Sequence changes in a nanobody designed against a Bacillota esterase

The target was an esterase from Bacillota: MDKSEVNNELPSNYEQLKISANRTSNWRERLDAVEELGQWKNKQTIDVLTHRMNNDAVSKVQEAAFRKLKEFGEDIQLPPRKKGELIKGVTKILVRIKKSLPEGHSFEEFKEKLKKMRLDVYDTYEGEKGADFDQWLENTWASLSRR

The starting nanobody, numbered sequentially rather than by an antibody scheme, was: QVQLQESGGGLVQPGGSLRLSCAASGGTFDTFSMSWVRQAPGEGREWVSSIFYRSGVAFYADSVKGRFTIARDNVKNTLYLLMDSLKSDDTAVYYCAKRSYDSSSGYYTHWGQGTQVTVSS

All structures and outcomes here were computed predictions, not measurements.

The first mutant carried Y107S in the binder's CDR3, where Tyr107 lay against target Glu5 and hydrogen-bonded to it. Y107S was expected to leave binding about as it was, and the starting design remained the current lead. Ser107 made no lasting contact, suggesting that the Glu5 interaction contributed little.

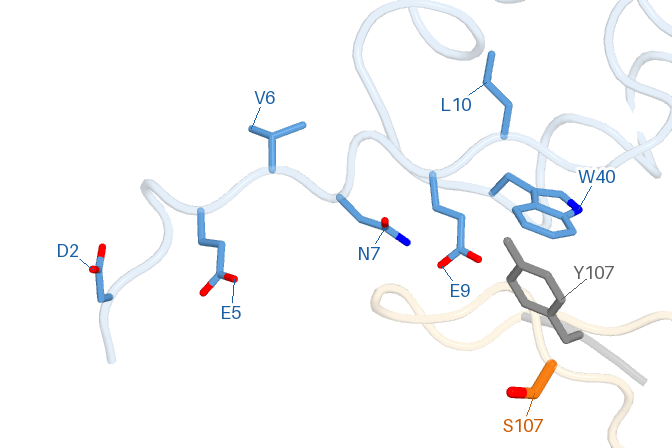
Y107S near target Glu5 and Trp40, with the old side chain gray, the new one orange and target residues blue. Here and below, any dashes link polar atoms that lie close in one sampled model; some don't hold up in repeat predictions, and the text doesn't count them.

R54S and S55P came together in CDR2. Arg54 had formed salt bridges with target Asp32 and Glu35, while Ser55 hydrogen-bonded to Asp32 and touched Arg28 and Glu29. The mutant complex was predicted to be far less tight than the current lead's. No reliable pose emerged. Proline lacks both a hydroxyl and a backbone NH, so it may have broken the bonds to Asp32, though the substitutions were not separated.

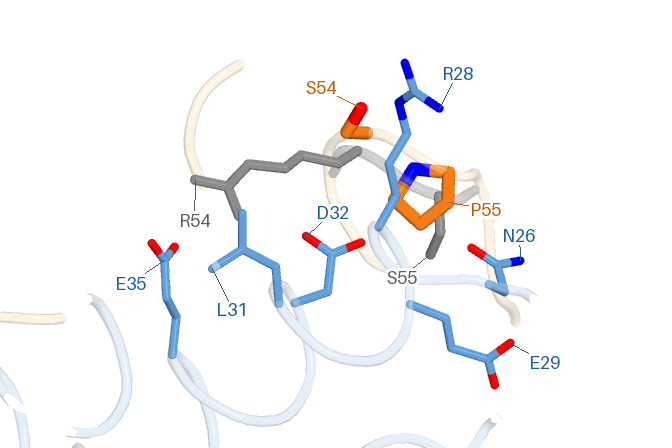
R54S and S55P laid onto the earlier pose, beside target Arg28, Glu29, Asp32 and Glu35.

R54W replaced the same salt-bridging arginine, alongside S103A in CDR3, where serine grazed target Asn7. Applied together, they yielded a tighter predicted binder, which became the current lead. In a shifted pose, Trp54 rested on target Arg28, Leu31 and Asp32 and kept a backbone hydrogen bond to Asp32, while Ala103 met Glu5. A broad ring may suit this helix surface better than exposed salt bridges, but either substitution could have been responsible.

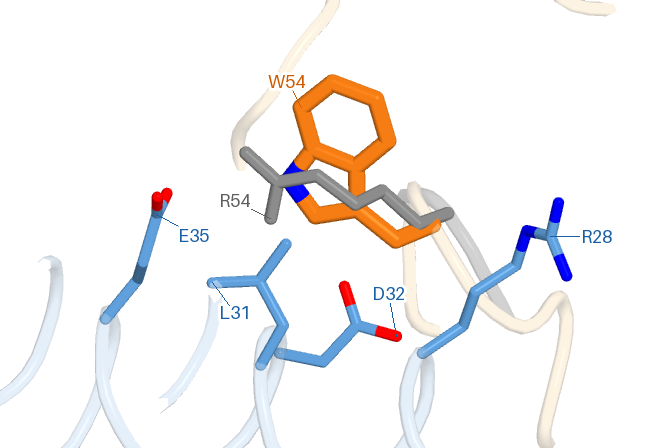
R54W beside target Arg28, Leu31, Asp32 and Glu35.

The next mutant combined S55R, at the serine bonded to target Asp32, with Y101H, at a CDR3 tyrosine touching target Val6 and Gln39. It was predicted to bind far worse. The binder sat differently, with Arg55 pairing with target Glu29 but approaching the positive Arg23, and His101 meeting target Trp27, Arg28 and Leu31. Arginine was probably too long for the serine's place.

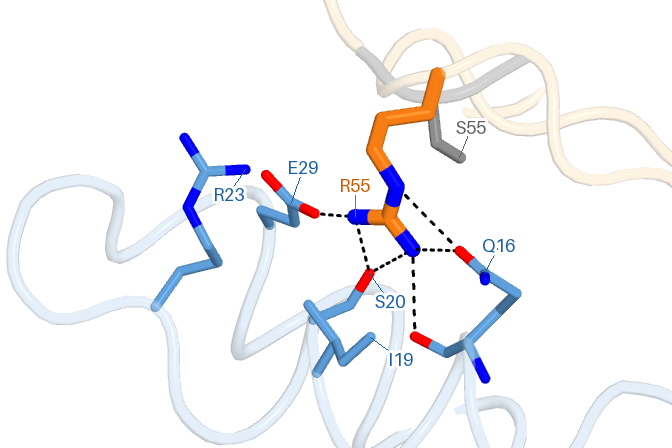
S55R near target Gln16, Ser20, Arg23 and Glu29, with the old binder laid onto the new pose.

F52L changed a CDR2 ring nestled among target Leu17, Ser20, Glu29 and Asp32. The bottom line was much poorer predicted binding. The mutant could not be placed with confidence; leucine is also hydrophobic, but probably could not fill the space of the flat ring.

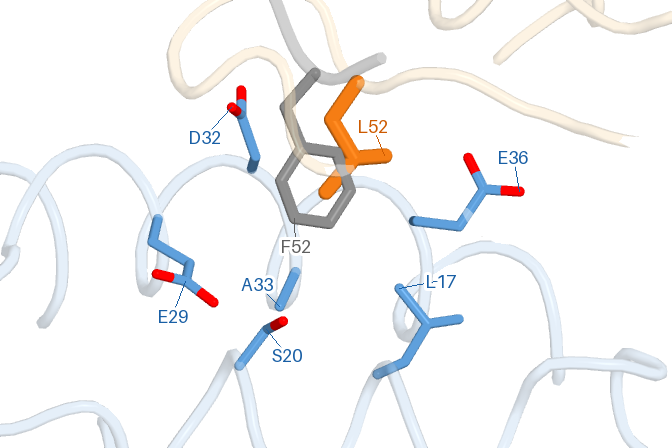
F52L among target Leu17, Ser20, Glu29 and Asp32.

Y107W enlarged binder Tyr107, which now leaned on target Trp40. It was expected to leave binding essentially unchanged and was not kept. Trp107 reached target Leu10 and Pro11 as well as Trp40, so added contact did not by itself bring a gain.

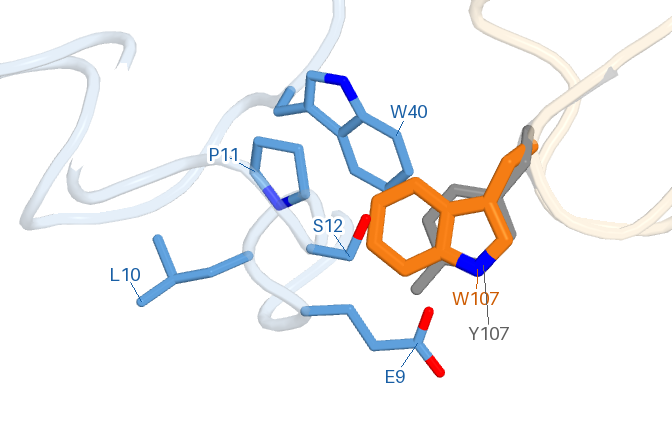
Y107W beside target Leu10, Pro11 and Trp40.

Y53H was paired with S55R in CDR2, where Tyr53 only brushed target Asp32 and Ser55 hydrogen-bonded to it. The modelled complex held less tightly than the current lead's. His53 had no stable contact, and in a different pose Arg55 again paired with target Glu29 near Arg23. Both Arg55 mutants thus rearranged the complex, casting suspicion on the arginine, although it was never tried alone.

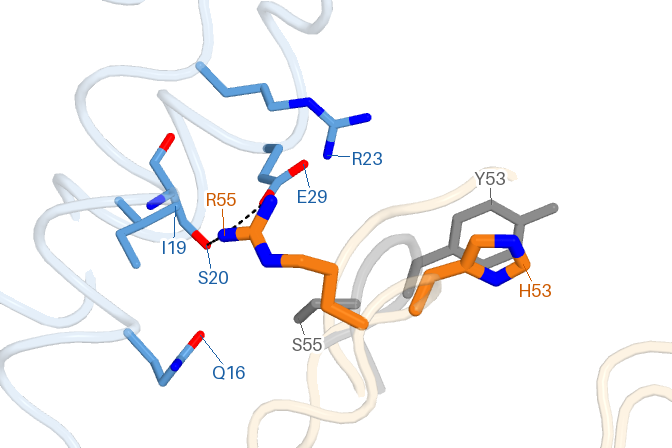
S55R and Y53H with target Ser20, Arg23 and Glu29, the old binder laid onto the new pose.

Y53F removed that tyrosine's hydroxyl, and V57I enlarged a CDR2 valine resting on target Glu29. Together they yielded a binder computed to be about equivalent to the current lead, which stayed in place. Phe53 made a backbone hydrogen bond to target Asp32, and Ile57 still met Glu29. These conservative changes apparently preserved the fit.

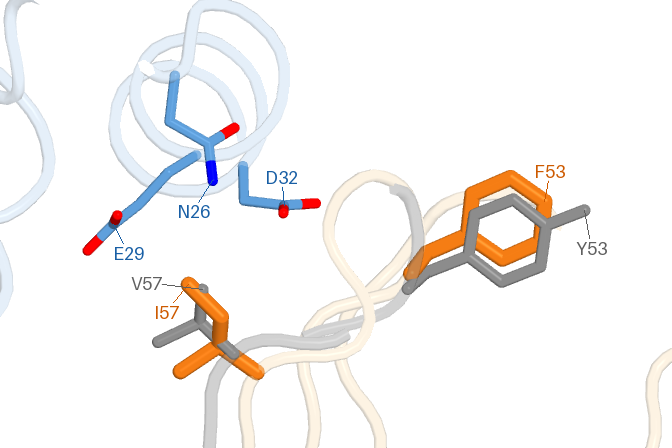
V57I and Y53F near target Asn26, Glu29 and Asp32.

F52V replaced the ring lying between target Leu17 and Asp32, while R99K changed a CDR3 arginine that touched target Trp40 and formed a salt bridge with Glu36. This mutant was predicted to bind far worse. It had no dependable pose. Given F52L, losing the ring could explain the result, leaving the effect of lysine unknown.

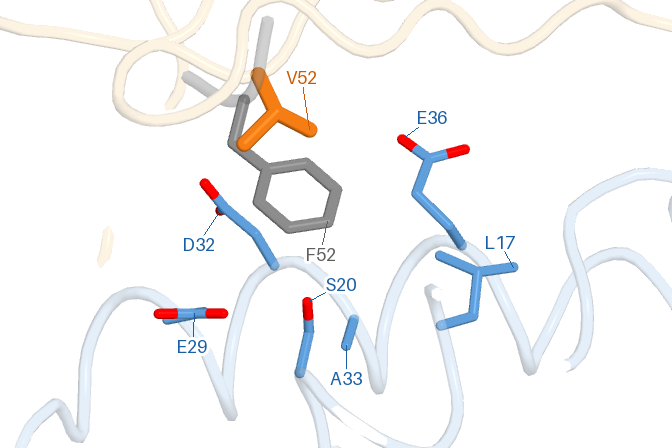
F52V among target Leu17, Ser20, Glu29 and Asp32.

W54R and V57R put arginines where the binder had covered target Arg28, Leu31 and Asp32 with tryptophan and Glu29 with valine. The verdict was much poorer predicted binding. No trustworthy pose was found. Since the starting design had accommodated Arg54, crowding by Arg57 may have compounded the loss of the ring, despite the acidic residues nearby.

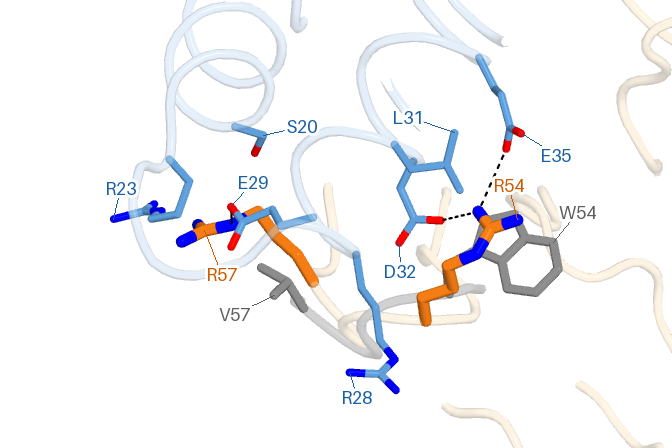
W54R and V57R near target Arg23, Arg28, Glu29 and Asp32.

Y53N and Y107I replaced two binder tyrosines, one skimming target Asp32 and the other lying on Trp40. The pair was expected to weaken binding greatly. The pose shifted, Asn53 still hardly reached Asp32, and Ile107 met target Gln39. These contacts did not explain so large a loss.

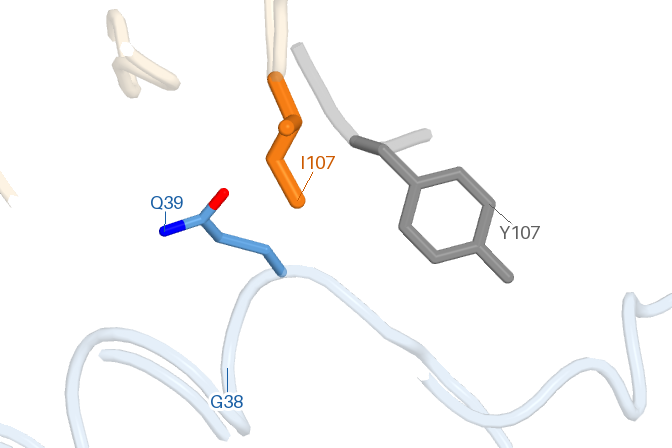
Y107I near target Gly38 and Gln39, with the old binder laid onto the new pose.

G106L added a side chain to a CDR3 glycine in faint contact with target Asn7 and Trp40. The complex was modelled as about as tight as the current lead's, and the substitution was dropped. The pose shifted, but Leu106 only grazed target Met1, apparently finding no pocket to fill.

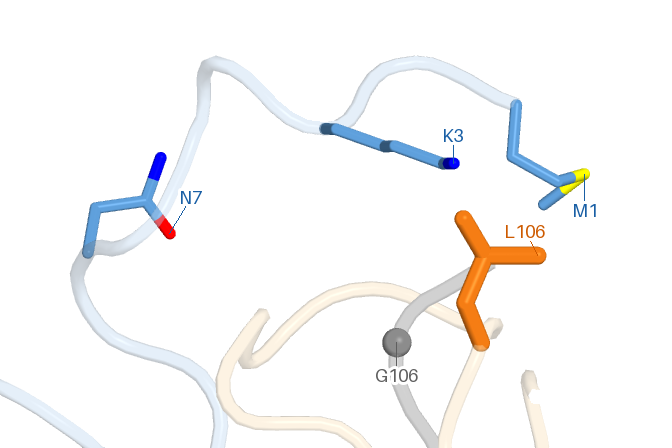
G106L near target Met1, Lys3 and Asn7.

S33T added a methyl group to a CDR1 serine that hydrogen-bonded to target Glu36. It yielded a tighter predicted binder and was carried forward. Thr33 pressed against Glu36 instead of bonding to it. As the pose shifted, framework Trp47 reached target Ser12 and Asn13, and binder Phe52 regained a contact with target Ala33. The benefit plausibly came from this reseating.

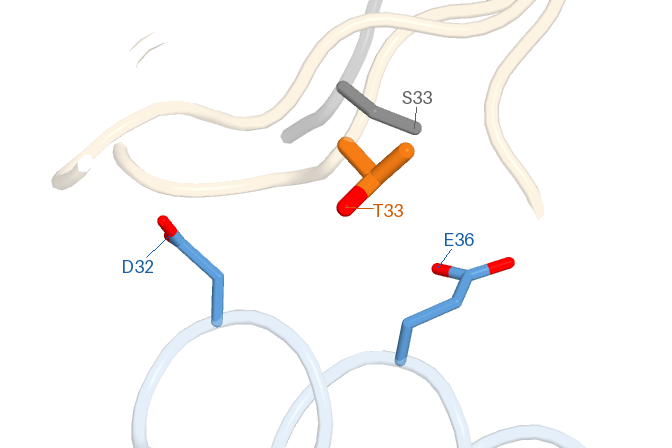
S33T beside target Asp32 and Glu36.

W54Y exchanged the ring covering target Arg28, Leu31 and Asp32. The mutant was predicted to bind about as well, and the current lead stood. Tyr54 kept the same contacts, suggesting that either ring served, although binder Tyr107 and Trp111 lost touch with target Lys41 and Asp2, respectively.

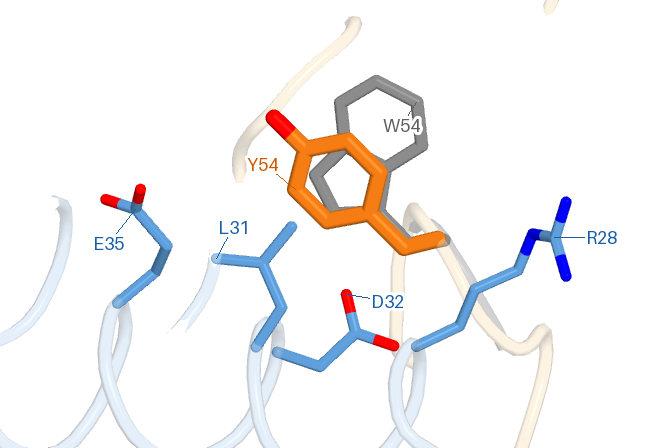
W54Y beside target Arg28, Leu31, Asp32 and Glu35.

W54Y was then combined with F32Y, at a CDR1 phenylalanine that scarcely reached target Gln39. The result was improved predicted binding, and this mutant became the current lead. Both tyrosines kept their predecessors' contacts, while binder Tyr107 gained target Phe72 and binder Tyr101 left Gln39 and Phe72. Because W54Y alone was neutral, F32Y probably mattered, by itself or with Tyr54, though its slight contact did not show why.

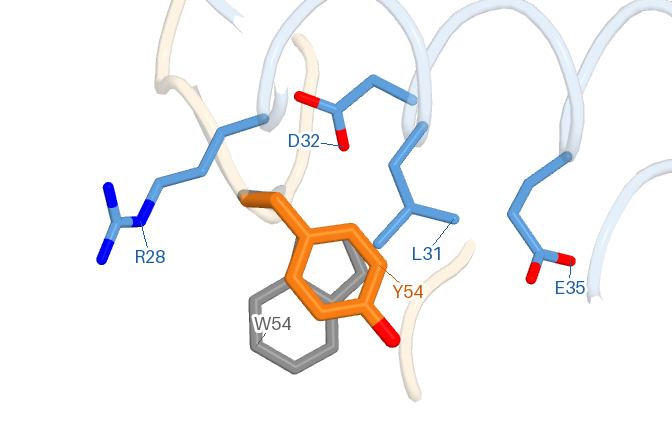
W54Y in the double mutant, with target Arg28, Leu31, Asp32 and Glu35.

F29G and T33S changed CDR1, where Phe29 had no regular target contact and Thr33 lay against target Glu36. They were expected to weaken binding greatly and were not kept. Ser33 recovered its hydrogen bond, but the pose shifted and the contacts that Trp47 and Phe52 had gained with S33T disappeared. Glycine may also have loosened the loop.

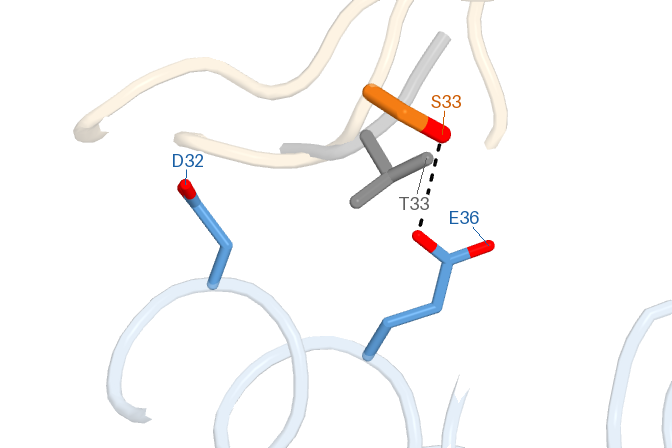
T33S beside target Asp32 and Glu36.

The best design overall carried F32Y, S33T, R54Y and S103A, and was predicted to bind far better than the start, with a confidently modelled interface: QVQLQESGGGLVQPGGSLRLSCAASGGTFDTYTMSWVRQAPGEGREWVSSIFYYSGVAFYADSVKGRFTIARDNVKNTLYLLMDSLKSDDTAVYYCAKRSYDASSGYYTHWGQGTQVTVSS

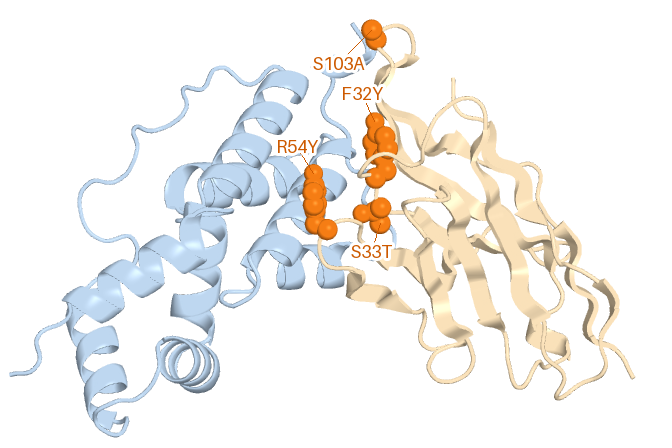
The final complex, with the target pale blue, the binder pale orange and side chains that differ from the start as orange spheres.

The predictions favored an interface built on CDR2. They called for phenylalanine at binder position 52, against target Leu17, Ser20 and the helix around Asp32, and a small hydrogen-bonding serine at 55. Tyrosine or tryptophan suited position 54, over target Arg28 and Leu31, as did valine or isoleucine at 57, against Glu29. In CDR1 they favored Thr33 on target Glu36 and, at least alongside Tyr54, Tyr32. Binder Trp47, Phe59 and Arg99 also made contacts but were never varied alone, and Ala103's own contribution was unresolved. Single substitutions at 106 and 107 made little difference.

The predictions disfavored smaller aliphatic residues at binder position 52. On the weaker evidence of paired substitutions, they also argued against proline or arginine at 55, arginine at 57, glycine at 29, and Asn53 with Ile107. Although this face of the target is acidic, close fit appeared to count for more than added positive charge.